The target is a RelE/ParE family toxin from a type II toxin-antitoxin system of Aeromicrobium sp.: MSDFRLSSAAEDGIVNILRQSHEVFGERVRLAYEALLTTSLHDAARHRDQPDIAIRRPELGDDVYVWHLRRSRDRSPGGAVKQPRHFVVYKIERDTILIGRVLHDSMELSRHFDDTAWE

The starting binder is a nanobody: QVQLQESGGGLVQAGGSLRLTCALSERTFGLYILGWFRQPPGKEREFVASLRWSDGSTHYTDSVKGRFTISRDNAENTLYLQMNSLKTEDTAVYYCAARLLGSGLTLENVKYWGQGTQVTVSS

Backbone model:
């Protein structure tokens, strides 16, 4: 299975998303969203071997891509999350998929993304 | 920030047993894969075992299968490595390691490391 690394900003975002999911909807929903996130991160990492899956966002930087969680919904082992609302922002660095942020799809990308996201 | 503190290392004769302990600072560890790596004298750090905290699933390197058991204690917020039938080849500094999510733990994807604990297996 293709693998990834997370930046500190991506980790913080994931923790916050899953904590909120648990608080609002309970453990069962959090576990389903956790499974979807894990599947989505690995699916984005498939870009390494399948470049045709890439969706580029050049306004965020050279070789910056996104993966919306809905694209992984039907492959998630925890069952379908009805309406996933997040996407993964990533790039490829030295043949490694680096995840910079996980953002809600209602967010303005330029306002919530800068060069420190990759650190 | 996740902080990891190992203990339980020491000197033991071949065939003996040790249990390593890794105390974790973060109370909500359902999101992490944790595990053990080791660095034998003069060699690179290598994977030993991992455990996904959320479901308890485990993986082991081939050389320790059947001899080592990784486990957790949610109440004590602690990761363990039970090492049985120890061999001189198991002599190393053992490191606790963690990453957020993912399918497994590799030297390249570990985000958080402990300080290490020495295990010495004498013949």

The site combines a helical face of the target, including Glu11, Ile14, Leu18, Glu34 and Leu41, with the Phe4 to Leu6 strand and the adjacent Asp3. The nanobody's CDR1 loop lies by Leu18 and Glu34, while its CDR3 runs from Asp3 across to Leu41. Numbering is sequential along each chain, not by an antibody scheme. Every structure and binding effect here is computed, and none is measured.

What happens when we change the binder's leucine 31 to valine? Leu31 packs against the target's Leu18 and Glu34. The modelled interface improves, and this variant becomes the running best. Val31 keeps only Leu18, but the binder's Gln1 and Ser54 gain hydrogen bonds to the target's Ser8 and Glu34, respectively. The shorter side chain may let the binder settle differently.

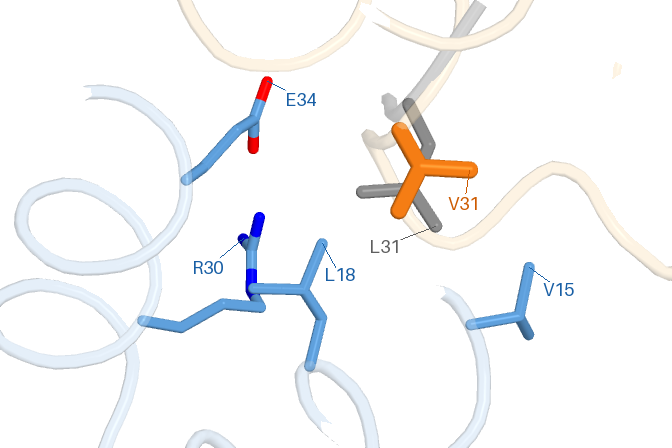
Leucine 31 to valine near Val15, Leu18, Arg30 and Glu34, with the old side chain gray, the new one orange and target residues blue. These views use one predicted model apiece and draw its polar contacts as dashes; the description keeps to bonds found in a majority of the models.

How does lysine 111 to aspartate fare? In the running best, Lys111 packs and forms a salt bridge with the target's Glu11, and hydrogen-bonds to the backbone of Leu6. The calculation strongly disfavors the substitution and finds no reliable pose. Trading attraction for repulsion beside Glu11 is a plausible cost in this setting.

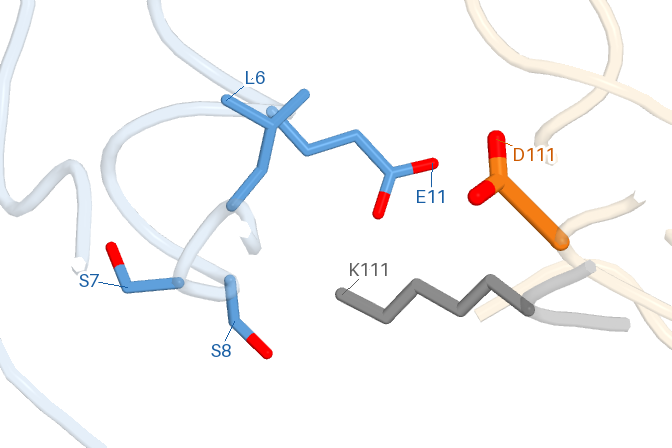
Lysine 111 to aspartate, with the target's Leu6, Ser7, Ser8 and Glu11.

What if threonine 106 to arginine accompanies lysine 111 to aspartate? Thr106 has no lasting target contact, while Lys111 holds Glu11 and Leu6. This variant is far inferior by the score. Its placement is again uncertain, so the added positive charge apparently cannot make up for the lost lysine.

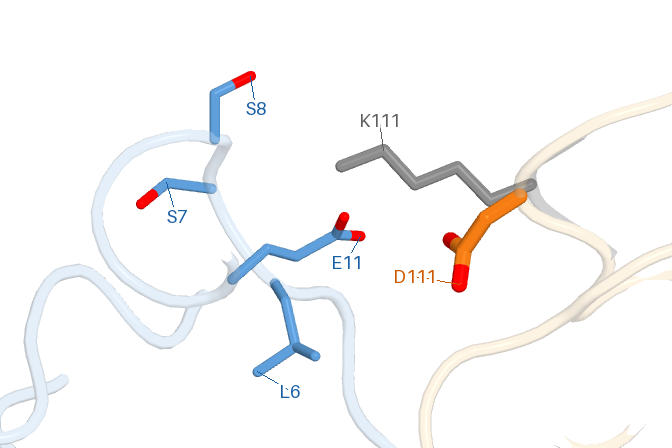
Lysine 111 to aspartate, overlaid on the earlier pose, near Leu6, Ser7, Ser8 and Glu11.

And if we pair tyrosine 32 to histidine with lysine 111 to aspartate? Tyr32 only grazes the target's Glu11, the salt-bridge partner of Lys111. The modelled interface improves greatly, and both substitutions enter the running best. The pose shifts: His32 hydrogen-bonds to Glu34 and packs against it and Thr38, and the binder's Leu100 gains Val15. The hydrogen bonds from Gln1 and Ser54 disappear, as does Val31's contact with Leu18. Asp111 rests against Glu11 despite their like charges. Since the aspartate alone was disfavored, histidine makes the difference, probably by anchoring the new pose.

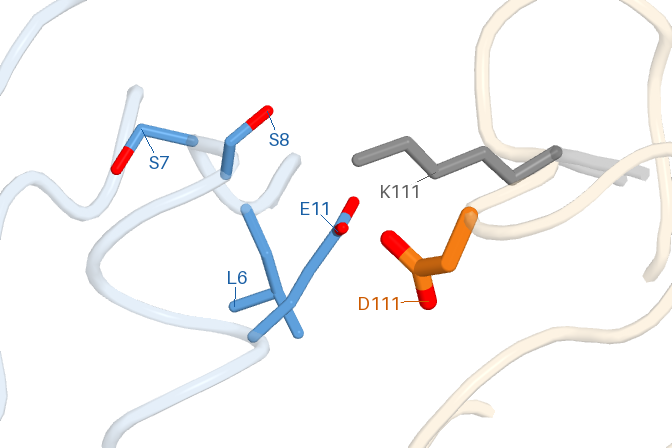
Lysine 111 to aspartate, shown against Leu6, Ser7, Ser8 and Glu11.

What should we expect from threonine 28 to proline with threonine 106 to arginine? Neither threonine touches the target consistently. The pair is predicted to be very harmful. Arg106 forms a salt bridge with the target's Asp3 and Pro28 finds no partner, so the contacts do not explain the loss. Proline may constrain CDR1 unfavorably.

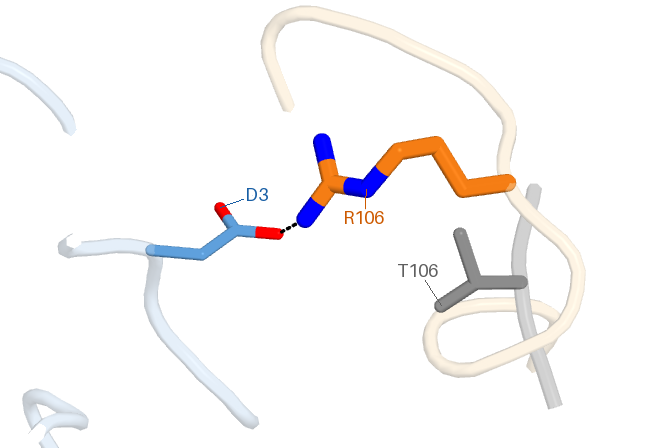
Threonine 106 to arginine beside the target's Asp3.

Where do phenylalanine 29 to histidine and glycine 102 to isoleucine take us? Phe29 lies against the target's Leu18, Arg19, His22 and Arg30, while Gly102 just brushes Phe4. The variant is far inferior by the score, with no dependable pose. A smaller, polar ring may cover that patch poorly, or isoleucine may crowd CDR3; we cannot separate the two.

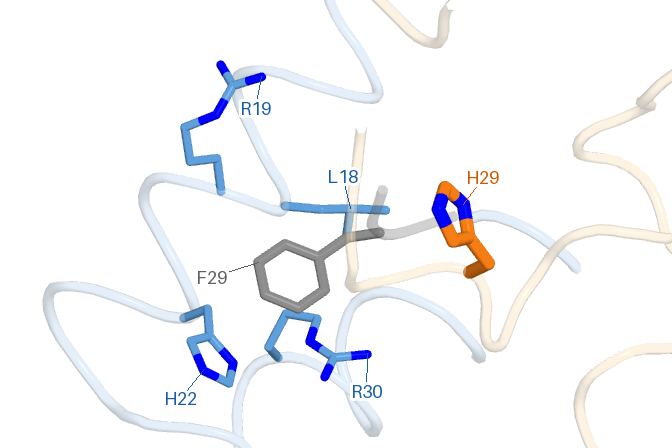
Phenylalanine 29 to histidine, laid onto the earlier pose, among Leu18, Arg19, His22 and Arg30.

What about glycine 30 to histidine together with leucine 100 to tryptophan? Gly30 lightly touches the target's Leu18 and Glu34, and Leu100 packs on Leu6, Glu11 and Val15. The modelled interface deteriorates sharply. No convincing pose emerges, perhaps because one or both larger side chains lack room.

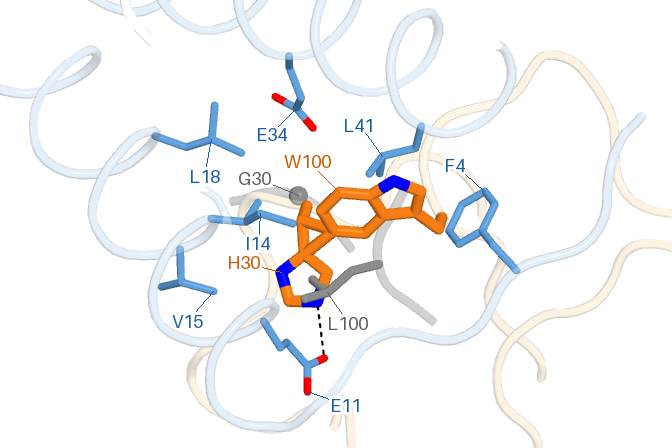
Leucine 100 to tryptophan and glycine 30 to histidine, with Phe4, Glu11, Ile14, Val15, Leu18, Glu34 and Leu41.

How does the calculation treat phenylalanine 29 to tyrosine with leucine 100 to valine? Phe29 covers the target's patch around His22, and Leu100 spans Leu6, Glu11 and Val15. It disfavors the pair heavily. Tyr29 keeps its packing and adds a hydrogen bond to His22, whereas Val100 keeps Leu6 and gains Ile14 but loses Glu11 and Val15. Valine's shorter reach is a possible cause, though neither substitution is isolated.

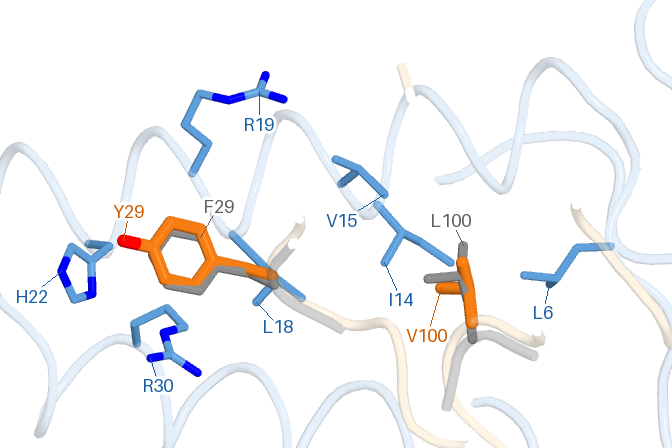
Phenylalanine 29 to tyrosine and leucine 100 to valine, with Leu6, Ile14, Val15, Leu18, Arg19, His22 and Arg30.

What does threonine 106 to arginine do by itself? Thr106 still has no regular partner. The substitution is predicted to be harmless but no real help, and is not kept. Arg106 does pair with the target's Asp3, but the binder's Arg99 already engages that charge, which may limit the gain. This also points to Pro28 as the liability in the earlier pair.

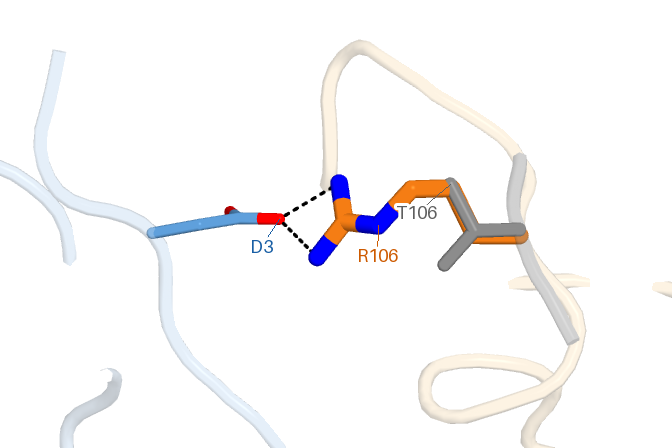
The target's Asp3 with threonine 106 to arginine.

Suppose we combine glycine 30 to tyrosine with aspartate 111 to histidine: what follows? Gly30 skims the target's Leu18 and Glu34, and Asp111 sits against the like-charged Glu11. The variant is far inferior by the score. Tyr30 makes no stable contact, and His111 packs on Leu6. Elsewhere, Leu100 gains the target's Ile14, Leu101 gains Glu34, and Tyr112 hydrogen-bonds to Glu11, but His32 loses both its hydrogen bond and its packing with Glu34. That loss may outweigh the gains, whichever substitution causes it.

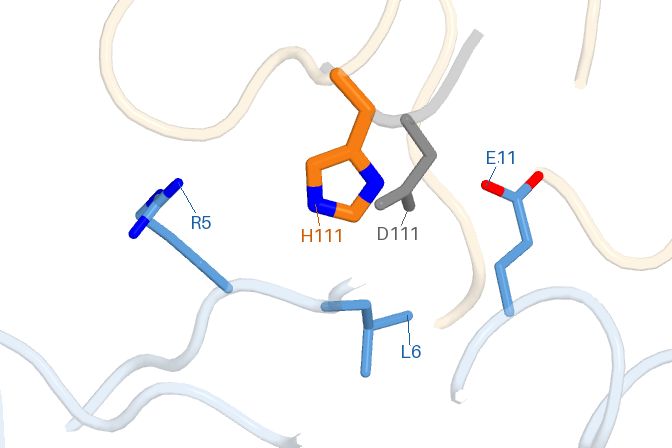
Aspartate 111 to histidine near Arg5, Leu6 and Glu11.

What comes of phenylalanine 29 to histidine plus leucine 100 to lysine? Phe29 packs around the target's Leu18 and His22, and Leu100 against Leu6, Glu11 and Val15. The modelled interface deteriorates badly, leaving no trustworthy pose. Lysine could in principle pair with Glu11, but both substitutions put polar groups where nonpolar ones were packing, and either could be responsible.

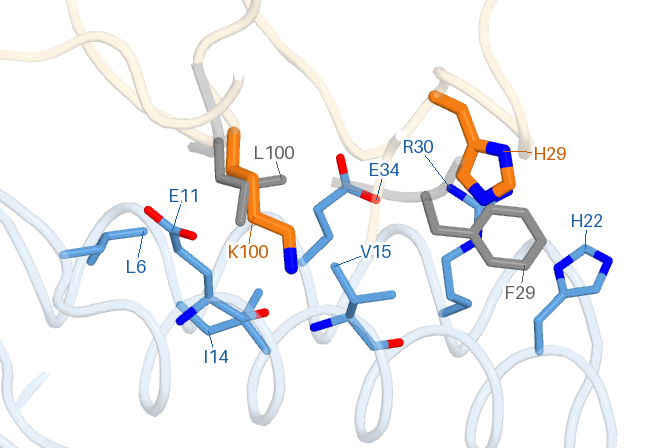
Phenylalanine 29 to histidine and leucine 100 to lysine, overlaid on the earlier pose, with Leu6, Glu11, Ile14, Val15, His22, Arg30 and Glu34.

How about leucine 100 to proline alone? Leu100 bridges the target's strand at Leu6 and its helix at Glu11 and Val15. The substitution is predicted to be very harmful, and the binder cannot be placed with confidence. Proline probably lacks the necessary reach, and it also restricts the backbone.

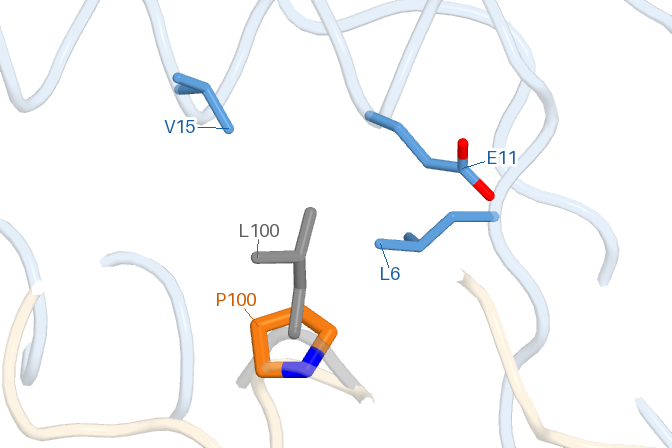
Leucine 100 to proline, set on the earlier pose, beside Leu6, Glu11 and Val15.

And leucine 100 to glycine, at that same contact with Leu6, Glu11 and Val15? The calculation strongly disfavors it, again without a reliable pose. Flexible glycine and rigid proline share the absence of leucine's side chain, so lost packing is the simplest explanation for both.

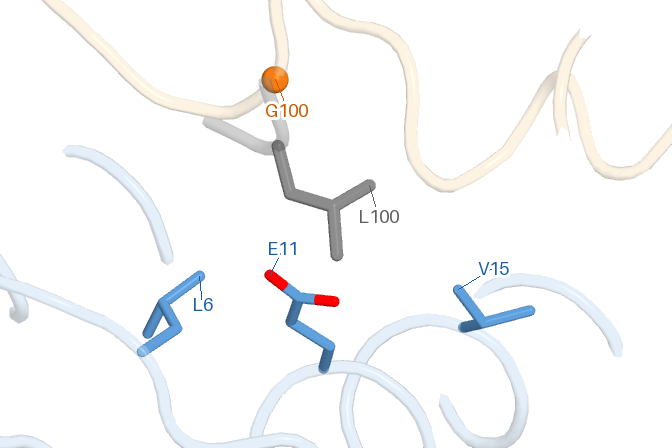
Leucine 100 to glycine, with the target's Leu6, Glu11 and Val15.

What does histidine 32 to arginine bring? His32 hydrogen-bonds to the target's Glu34 and packs against it and Thr38. The variant is far inferior by the score, and its pose is unresolved. Although arginine complements glutamate in charge, this position seems to need the compact shape of histidine.

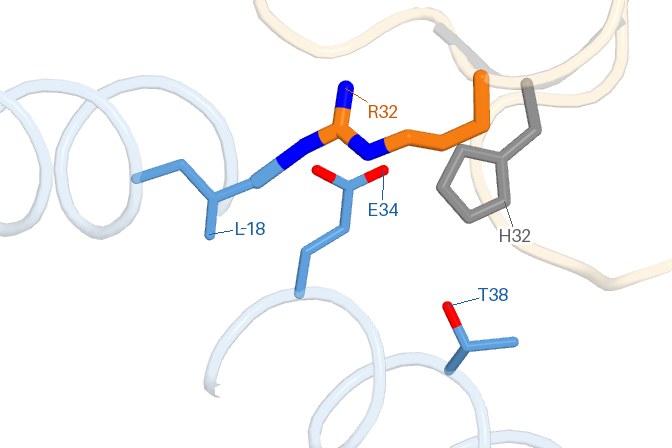
Histidine 32 to arginine near Leu18, Glu34 and Thr38.

What is the effect of arginine 99 to aspartate with leucine 101 to tyrosine? Arg99 forms a salt bridge with the target's Asp3 and hydrogen-bonds to the Phe4 backbone, while Leu101 packs on Ile14 and Leu41. Together they are predicted to be severely harmful, and no credible pose remains. Aspartate could repel Asp3 and tyrosine could overfill a nonpolar spot, but their shares are unknown.

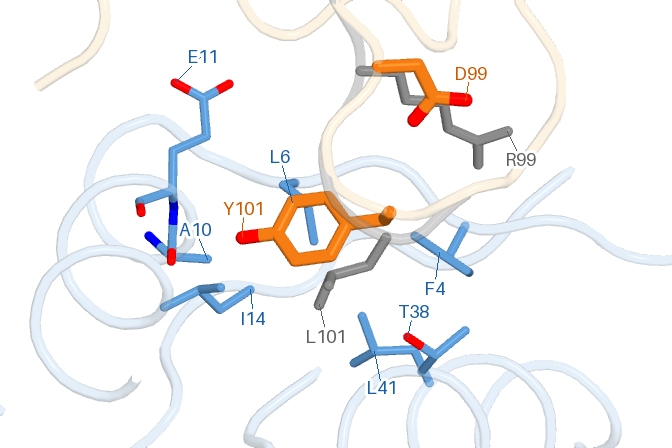
Leucine 101 to tyrosine and arginine 99 to aspartate, overlaid on the earlier pose, with Phe4, Leu6, Ala10, Glu11, Ile14, Thr38 and Leu41.

What happens with isoleucine 33 to threonine and threonine 106 to arginine? Neither original residue keeps contact with the target. The calculation favors this variant, and both substitutions join the running best. Arg106 again pairs with the target's Asp3, while Thr33 has no steady partner. Since arginine alone changed little, the gain appears to need Thr33, alone or in concert with it. The contacts do not show why, though an effect on neighboring His32 is conceivable.

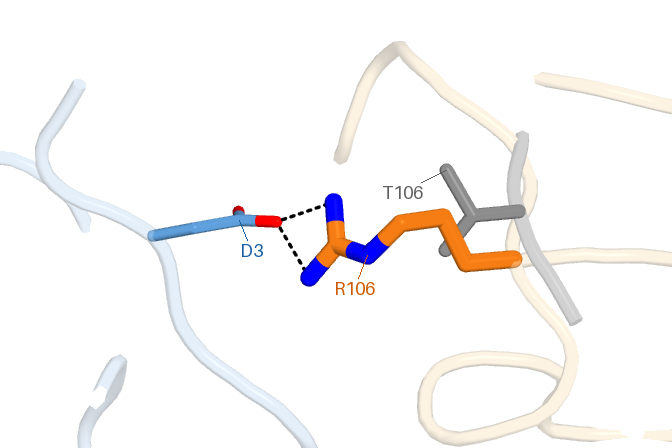
Threonine 106 to arginine, drawn with the target's Asp3.

That variant is the overall best, far superior to the start by the score and with a confidently modelled interface. It carries Val31, His32, Thr33, Arg106 and Asp111, and its sequence is: QVQLQESGGGLVQAGGSLRLTCALSERTFGVHTLGWFRQPPGKEREFVASLRWSDGSTHYTDSVKGRFTISRDNAENTLYLQMNSLKTEDTAVYYCAARLLGSGLRLENVDYWGQGTQVTVSS

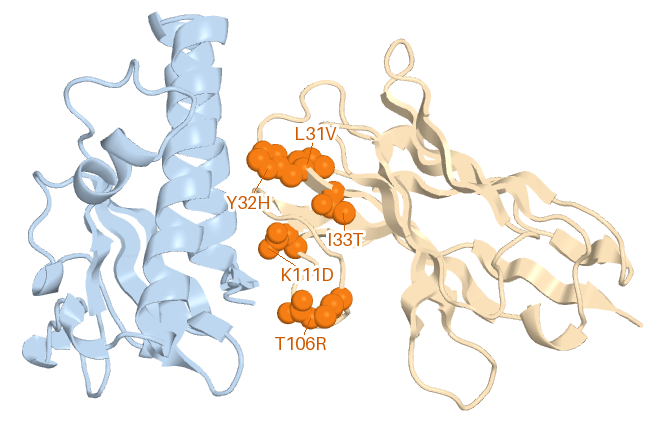
The final complex, with the target pale blue, the binder pale orange and side chains that differ from the start as orange spheres.

So what does this target want from a binder? The predictions favor histidine at binder position 32, hydrogen-bonding to the target's Glu34 and packing on Thr38, and leucine at 100, spanning Leu6, Glu11 and Val15. They also support keeping Phe29 on the patch around Leu18 and His22, Leu101 on Ile14 and Leu41, and Arg99 at Asp3 and Phe4, although these were only replaced in pairs. Arg106 adds a salt bridge to Asp3 but is favored only alongside Thr33, and Asp111 is accommodated with His32 without being shown to help.

The predictions argue against arginine at 32, proline at 28, and proline or glycine at 100, and less conclusively against other replacements at 100 or bulk at 30 and 102. Across these variants, preserving the fit of the central side chains appears to matter more than adding a salt bridge or hydrogen bond.